A phenylalanine on a surface loop is the most distinctive residue of the site considered here, on the UPF0146 protein SAMN04488065_1324 from Halobacteria. The design directed at it is a 91-residue minibinder. All structures and binding outcomes are predictions, with no affinity measurements behind them.

The target sequence is: MTAPRTDLADRLAAYDRLLEVGVGHRPEVAAALADAGATVTAIDVVDATVPDGVEFVRDDVVARRDAIEGGASPPEHYRVDAVYGLNLPAELQRPVLDVARAVGADFLFTTLGFEEPVVPVERESVGRETLYVARSR

The starting binder sequence is: SSAEELIELFREGVKQGTVLYVGKYIIEYLFDLYEEDPKEAKKQIKEVYKEAKKIYKEEKKKLNKRNRKRAKRVIKNFKALAKMYGVKVKD

Computed backbone of the complex, before any changes:
């Protein structure tokens, strides 16, 4: 499933500081956000190549959520206005939501297309994609 | 890259408890491959689904309940990917 990168990046550019969970080998939205002046960190459990304007950190968001619940302070790259995931597996929705809430960030995601949201969300149409939004407030 | 590389990624994801992320990575790779070479993508989807089921059977006794559920979810998503592109697979 491919979404127009301009439409998603335009919508996410409403935020100044963002964290992408599960960047994989598709850094194009993060790159567009960085080109637009946002501060973007991308994380994954596998190494990824990202453009110079994007910071990559090898990190497991589920392990991070567990550490924060156990009393650890979130790392600096989690102190963002929004956390987002593209084609985010359903089982990661709750852990990422938990982290976003812990840091006061909005959580935005798209699904793999054959999965539904499993956390409370609003729906937005962005180009040909459905973007699911869980606001911090 | 071949199905063997994707299958090894899945195996490591199961062993390390990171299978949800690895499954997303594999599916996105196969989305991209389908745009370039649909016939090869269908071939790899079929092989990935077959081998992922075999790997799960080999590893499941070593996994906790949460990681068994996650591995089965990823395998189900590989089947859904096969159905999306019209690839016949066997359970």
């Amino acid at each position: 499933m491919t979404a127009p990168r301009t439409d998603l990046a335009d919508r996410l550019a409403a935020y100044d500081r963002l964290l992408e969970v599960g960047v994989g080998h598709r850094p194009e939205v993060a790159a567009a956000l960085a080109d637009a002046g946002a501060t973007v960190t991308a994380i994954d459990v596998v190494d990824a190549t990202v453009p110079d304007g994007v910071e990559f950190v090898r990190d497991d968001v589920v392990a991070r959520r567990d550490a924060i619940e156990g009393g650890a302070s979130p790392p600096e790259h989690y102190r963002v206005d929004a956390v987002y995931g593209l084609n985010l597996p359903a089982e990661l929705q709750r852990p990422v939501l938990d982290v976003a809430r812990a840091v006061g960030a909005d959580f935005l995601f798209t699904t793999l297309g054959f999965e539904e949201p499993v956390v409370p969300v609003e729906r937005e149409s962005v180009g040909r994609e459905t973007l699911y939004v869980a606001r911090s407030r | 890259s071949s199905a063997e590389e994707l299958i090894e990624l899945f195996r490591e994801g199961v062993k390390q408890g990171t299978v949800l992320y690895v499954g997303k990575y594999i599916i996105e790779y196969l989305f991209d491959l389908y745009e370039e070479d649909p016939k090869e993508a269908k071939k790899q989807i079929k092989e990935v689904y077959k081998e992922a089921k075999k790997i799960y059977k080999e590893e499941k006794k070593k996994l906790n309940k949460r990681n068994r559920k996650r591995a089965k979810r990823v395998i189900k998503n590989f089947k859904a990917l096969a159905k999306m592109y019209g690839v016949k697979v066997k359970d």

Helix 2 of the binder crosses the site, from the target's Val45 and Leu92 to its His25 and Arg26. Helix 4 meets the target's Glu91, Glu115 and the loop phenylalanine, Phe114. Each round mutates the best design so far, called the reference, and is compared with it. Mutations are carried forward only when the variant becomes the new reference.

The first round makes N77M in helix 4, where the binder's Asn77 lies against the target's Phe114 and hydrogen-bonds to Glu115. The predicted interaction suffers greatly. Methionine only grazes the target's Leu112 and Glu115, and the binder's Ile27 also loses Phe114. The longer side chain probably fits poorly here and disturbs the packing around that ring.

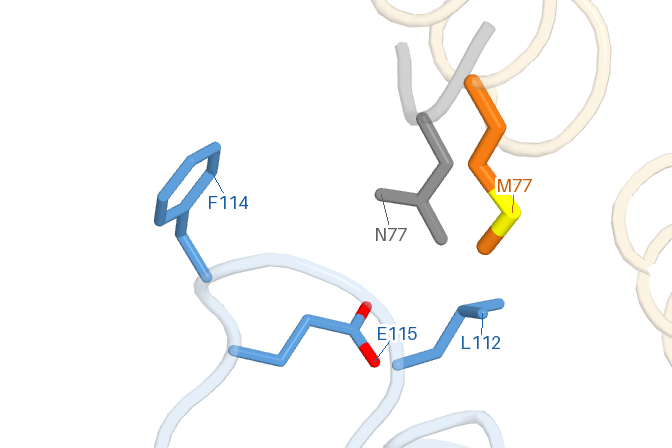
N77M beside target Leu112, Phe114 and Glu115, with the old side chain gray, the new one orange and target residues blue. The close-ups each come from a single predicted structure, whose polar contacts are dashed; the discussion ignores those that don't recur across predictions.

K24L alters the binder's Lys24 in helix 2, which hydrogen-bonds to the target backbone at Gly22 and Leu86 and touches Gly22, Asn87 and Pro89. The computed change in binding is a large decrease. Leucine retains only the Asn87 and Pro89 contacts, and the binder's Tyr21 loses part of its grip. Leucine's broad, forked end may sit awkwardly against these loops.

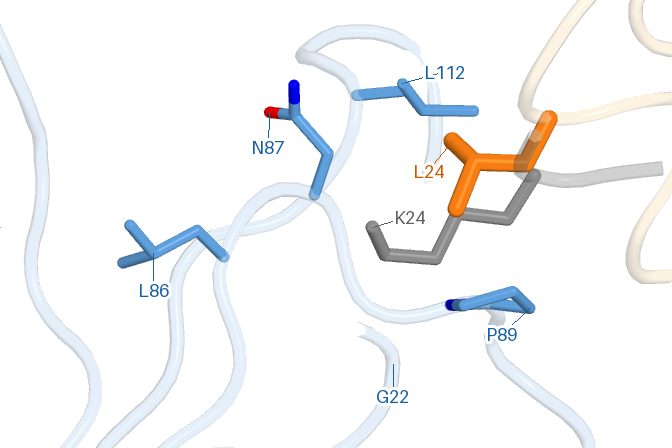
K24L among target Gly22, Leu86, Asn87 and Pro89.

L81R replaces a helix 4 leucine that only brushes the target's Phe114. In this variant, the binder's modelled hold is far weaker. Arginine makes marginal contact with the target's Asn87, Leu112 and Gly113, while the binder's Ile27 loses Phe114. A plausible cause is a charge left without a partner beside a hydrophobic patch.

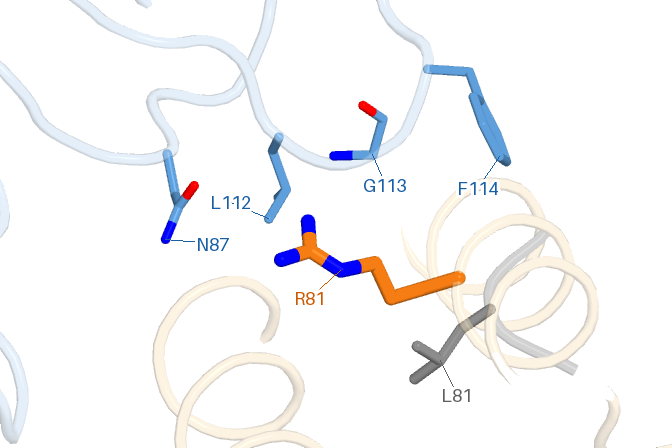
L81R near target Asn87, Leu112, Gly113 and Phe114.

K24Y puts an aromatic ring in place of the lysine that reaches the target backbone at Gly22 and Leu86. The expected effect is much weaker binding. No reliable bound arrangement emerges, so crowding of the target's loops by the ring is only a conjecture.

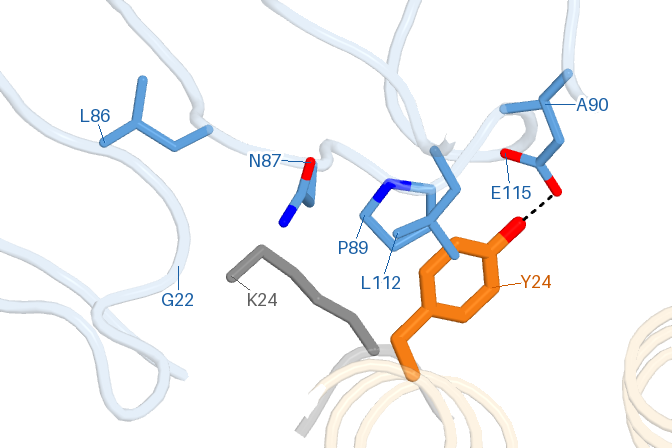
K24Y with target Gly22, Leu86, Asn87 and Pro89.

Y25F removes the hydroxyl from the binder's Tyr25, a helix 2 residue resting on the target's Gly24 and Val46. Here, predicted binding stays about where it was. Phenylalanine touches the target's Gly24 and His25, and the binder's Tyr21 loses some contact with target Val61 and Val62. The hydroxyl appears to contribute little.

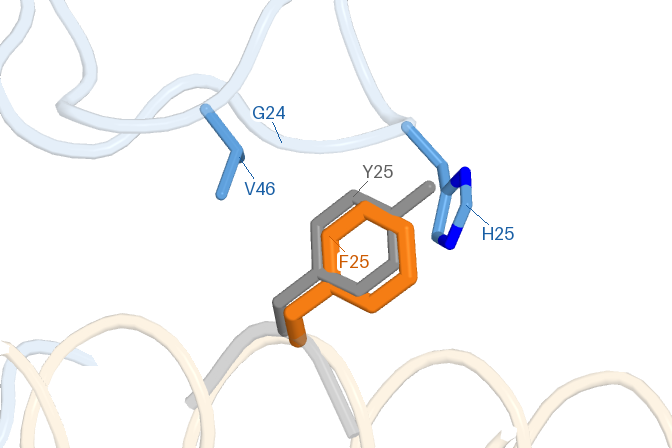
Y25F beside target Gly24, His25 and Val46.

L20K changes the helix 2 leucine lying against the target's Glu91 and Leu92. Relative to the reference, the variant is predicted to bind worse. Lysine touches the same residues but forms no salt bridge with Glu91, and the binder's Thr18 loses target Val45. The likely cost is an uncompensated charge where a nonpolar side chain sat.

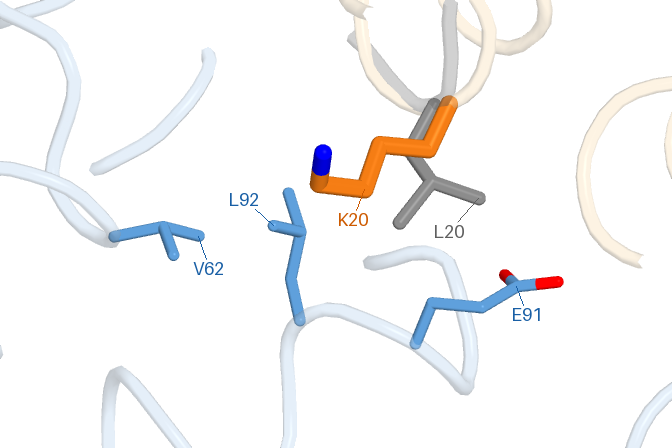
L20K near target Val62, Glu91 and Leu92.

The next round combines L20Y, at that same leucine over the target's Glu91 and Leu92, with N67A, at a helix 4 asparagine lacking steady target contact. The modelled interaction is essentially unaffected. Tyrosine keeps both partners and adds the target's Val62, while alanine makes no lasting contact. Position 20 seems to have room for an uncharged ring, although the mutations are not tested separately.

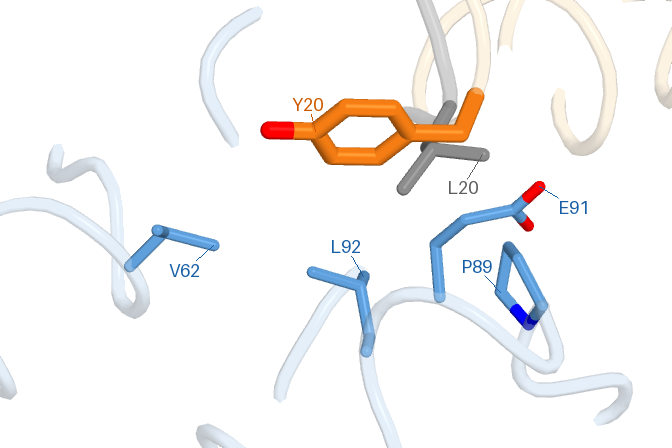
L20Y among target Val62, Pro89, Glu91 and Leu92.

E28D and E35D shorten two helix 2 glutamates. The binder's Glu28 leans on the target's Arg26 and hydrogen-bonds to Asn87, whereas its Glu35 has no steady partner. Computed binding shows little change. Asp28 preserves those contacts and adds a salt bridge to Arg26, and Asp35 grazes the target's Thr2. Packing lost by the binder's Lys24 and Ile27 may offset any gain.

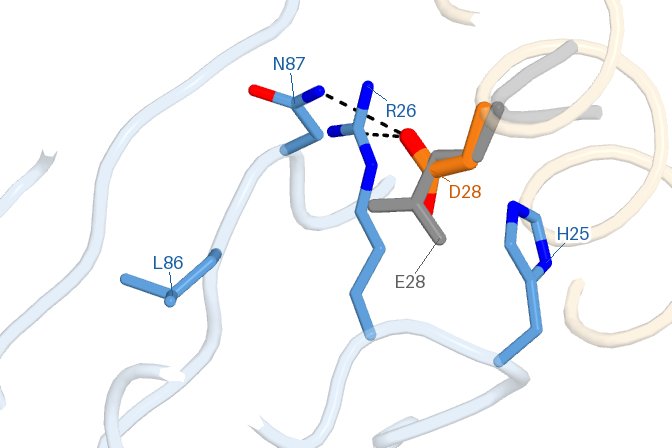
E28D with target His25, Arg26, Leu86 and Asn87.

E28P substitutes proline for the same glutamate, the partner of the target's Arg26 and Asn87. The binder's predicted hold is far weaker, and the complex cannot be modelled with confidence. Proline lacks both the carboxylate and a backbone amide hydrogen, so it probably removes polar contacts while distorting helix 2.

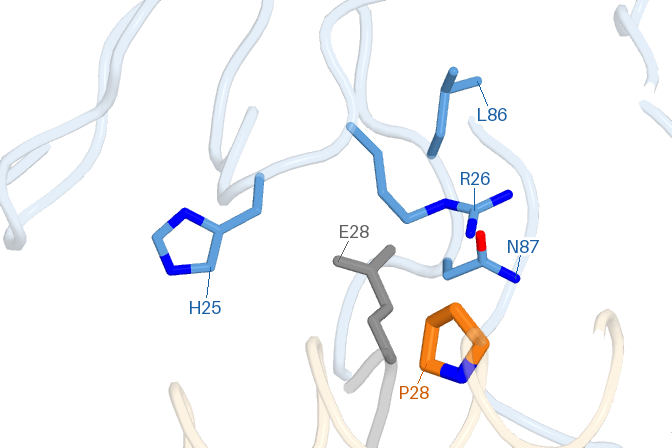
E28P with target His25, Arg26, Leu86 and Asn87.

Y21R and D32L come together in helix 2. The binder's Tyr21 nestles among the target's Val45, Asp60, Val61, Val62 and Leu92, hydrogen-bonding to Asp60 and the backbone of Val61 and Val62. The binder's Asp32 hydrogen-bonds to target His25 and pairs with Arg26. Binding is expected to become much weaker, and no dependable placement is found. Burying a charge in a largely nonpolar pocket, losing the salt bridge, or both could be responsible.

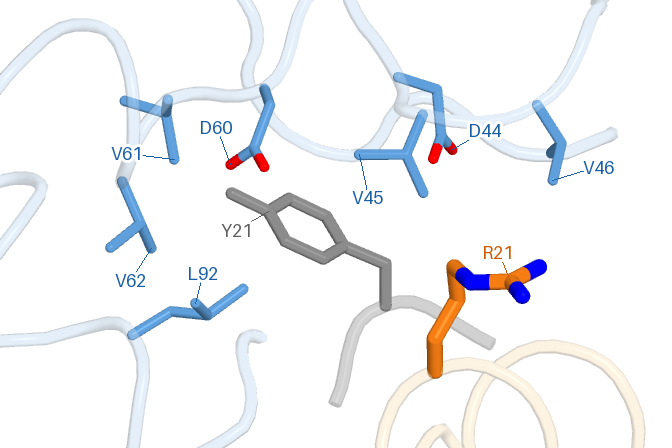
Y21R among target Val45, Asp60, Val61, Val62 and Leu92.

Y21F is paired with E28D, altering the tyrosine in that pocket and the glutamate beside the target's Arg26 and Asn87. For this pair, modelled binding remains roughly level. Phenylalanine lacks the tyrosine's hydrogen bonds but contacts the target's Val21, Gly22, Val45, Val61, Val62 and Leu92, and aspartate again pairs with Arg26. This suggests that filling the pocket matters more than the hydroxyl does.

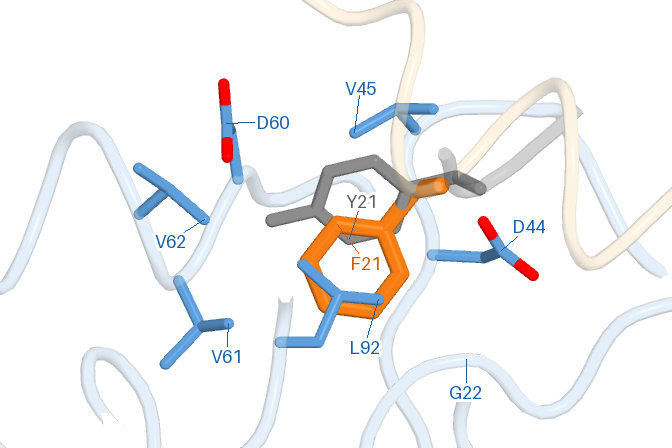
Y21F among target Gly22, Val45, Val61, Val62 and Leu92.

I27T changes the helix 2 isoleucine that spans the target's Leu112 and Phe114. Against the reference, computed binding is worse. Threonine keeps Leu112 but no longer reaches Phe114, and being smaller and more polar, it presumably covers this hydrophobic patch less well.

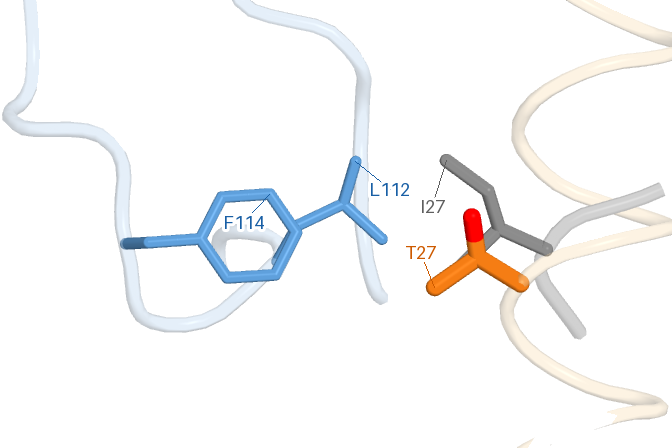
I27T beside target Leu112 and Phe114.

Y25D and N64S replace the tyrosine over the target's Gly24 and Val46 and a binder loop asparagine with no steady target contact. The predicted interaction benefits, and both mutations enter the reference. Aspartate only skims the target's Gly24 and His25, serine finds no partner, and the binder's Tyr21 loses some pocket contacts. The contacts do not explain the gain, though an acid may suit the neighbourhood of the target's His25 and Arg26.

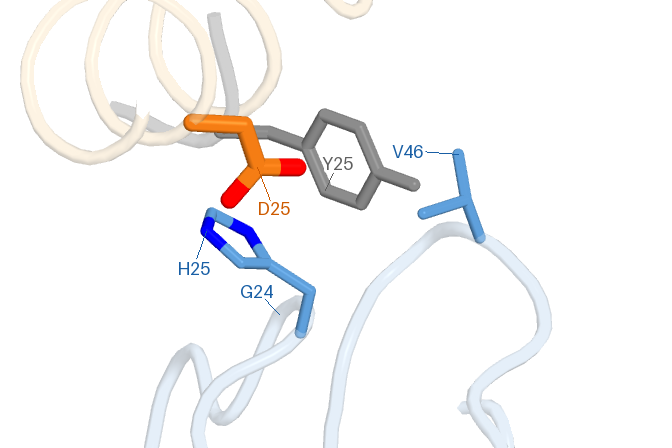
Y25D beside target Gly24, His25 and Val46.

K24H is made in this new reference, where the binder's Lys24 hydrogen-bonds to the backbone of target Gly22 and touches Asn87 and Pro89. Computed binding decreases sharply. Histidine hydrogen-bonds to the Asn87 backbone and meets the target's Asn87, Pro89 and Leu112, but the binder's Thr18 loses target Val45. Despite its contacts, the ring may be too wide for helix 2 to settle well.

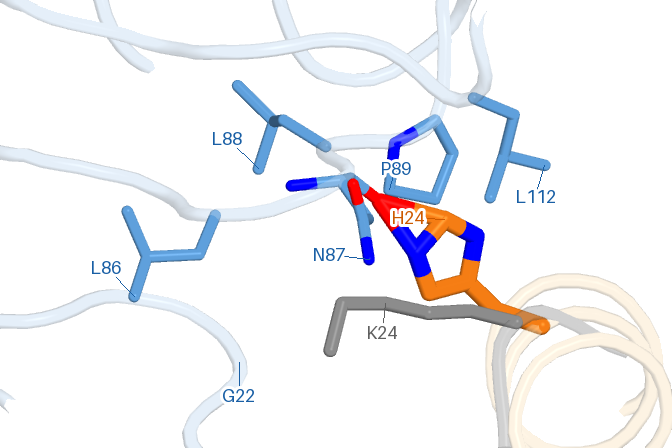
K24H among target Gly22, Asn87, Pro89 and Leu112.

K24V exchanges the same lysine, with its contacts to target Gly22, Asn87 and Pro89, for valine. The binder's modelled hold is stronger, and this variant becomes the reference. Valine touches only Pro89, but the binder's Thr18 gains target Val46, its Leu20 gains Pro89, and its Glu28 forms a salt bridge with Arg26. The hydrogen bond from binder Asn77 to target Glu115 is lost. A compact side chain plausibly lets the helix seat better than leucine, histidine or tyrosine allows.

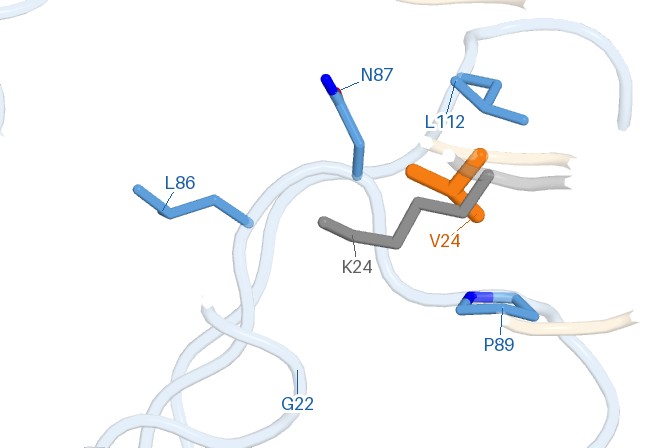
K24V among target Gly22, Leu86, Asn87 and Pro89.

D25Y restores tyrosine where the binder's Asp25 now rests on the target's His25. The expected effect is weaker binding. Tyrosine also touches His25, so the contacts offer no explanation. Because the binder's Ser64 stays in place, however, the comparison supports a contribution from the aspartate itself, perhaps through its charge or smaller size.

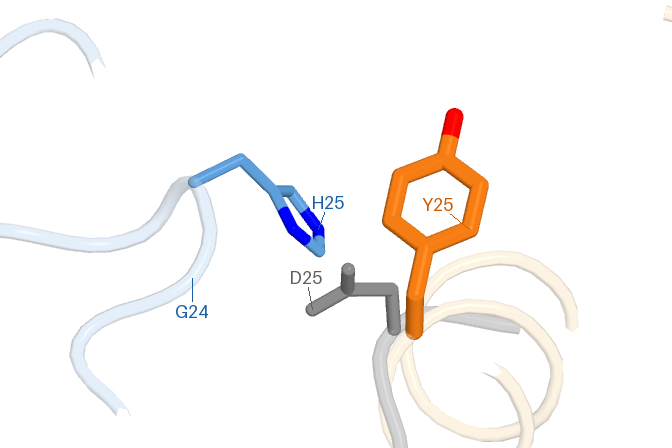
D25Y beside target Gly24 and His25.

M84Q alters the helix 4 methionine that lies against the target's Phe114. In this case, predicted binding stays much the same, and the reference keeps methionine. Glutamine makes only glancing contact with the ring, which suggests that this edge of the patch contributes little.

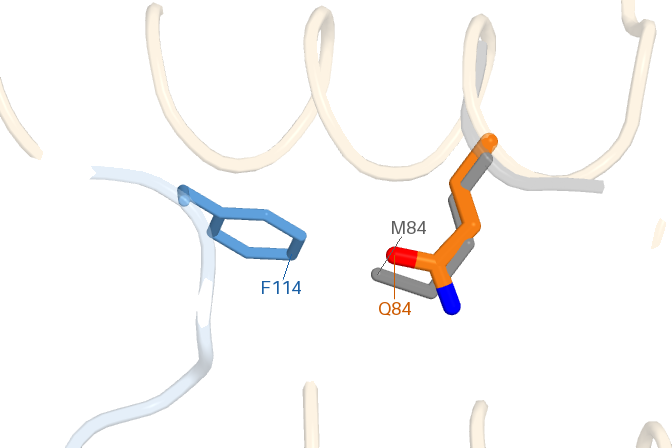
M84Q beside target Phe114.

R70Y replaces a helix 4 arginine that scarcely reaches the target's Val62 and Leu92. The variant is predicted to bind better than the reference and takes its place. Tyrosine settles against the target's Glu91, probably offering a firmer packing surface than the flexible arginine does.

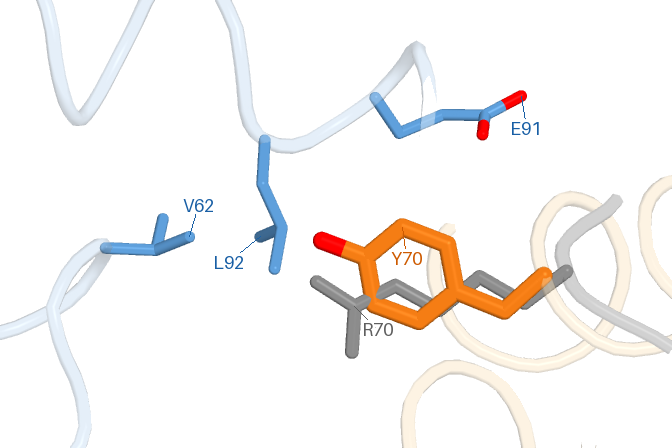
R70Y near target Val62, Glu91 and Leu92.

The best design overall carries K24V, Y25D, N64S and R70Y. It is predicted to bind far better than the starting design, and its interface is modelled with confidence.

Its sequence is: SSAEELIELFREGVKQGTVLYVGVDIIEYLFDLYEEDPKEAKKQIKEVYKEAKKIYKEEKKKLSKRNRKYAKRVIKNFKALAKMYGVKVKD

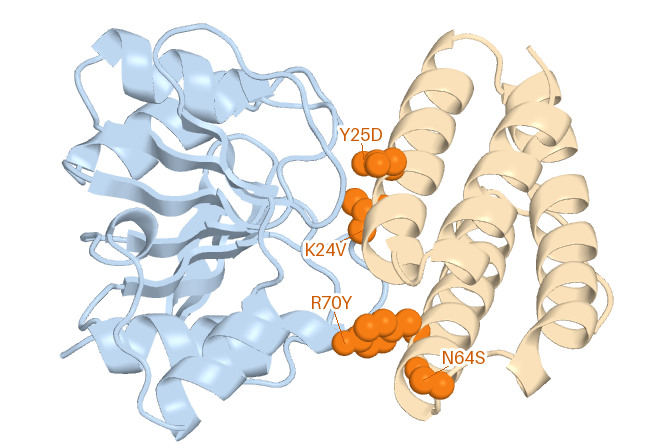
The final complex, with the target pale blue, the binder pale orange and the side chains changed by K24V, Y25D, N64S and R70Y as orange spheres.

Taken together, the predictions favor a binder whose helix 2 lays well-fitted nonpolar side chains across the site. Binder position 21 suits an aromatic ring near the target's Val45 and Leu92, and position 20 an uncharged residue over target Pro89, Glu91 and Leu92. Position 24 does best with a compact valine against Pro89. Acidic residues are favored at binder positions 25 and 28, facing the target's His25, Arg26 and Asn87, with either acid tolerated at 28. The target's Phe114 is best enclosed by the binder's Ile27, Asn77 and Leu81, with Ala80 and the more tolerant position 84 alongside. Also on helix 4, Tyr70 covers the target's Glu91, and the untested Arg73 pairs with target Glu91 and Glu115.

The predictions disfavor positive charge at binder positions 20 and 81, wide side chains at 24, threonine at 27, proline at 28, methionine at 77, and the combination of arginine at 21 with leucine at 32. On this target, they appear to reward side chains that let the helices sit well more than they reward any single hydrogen bond.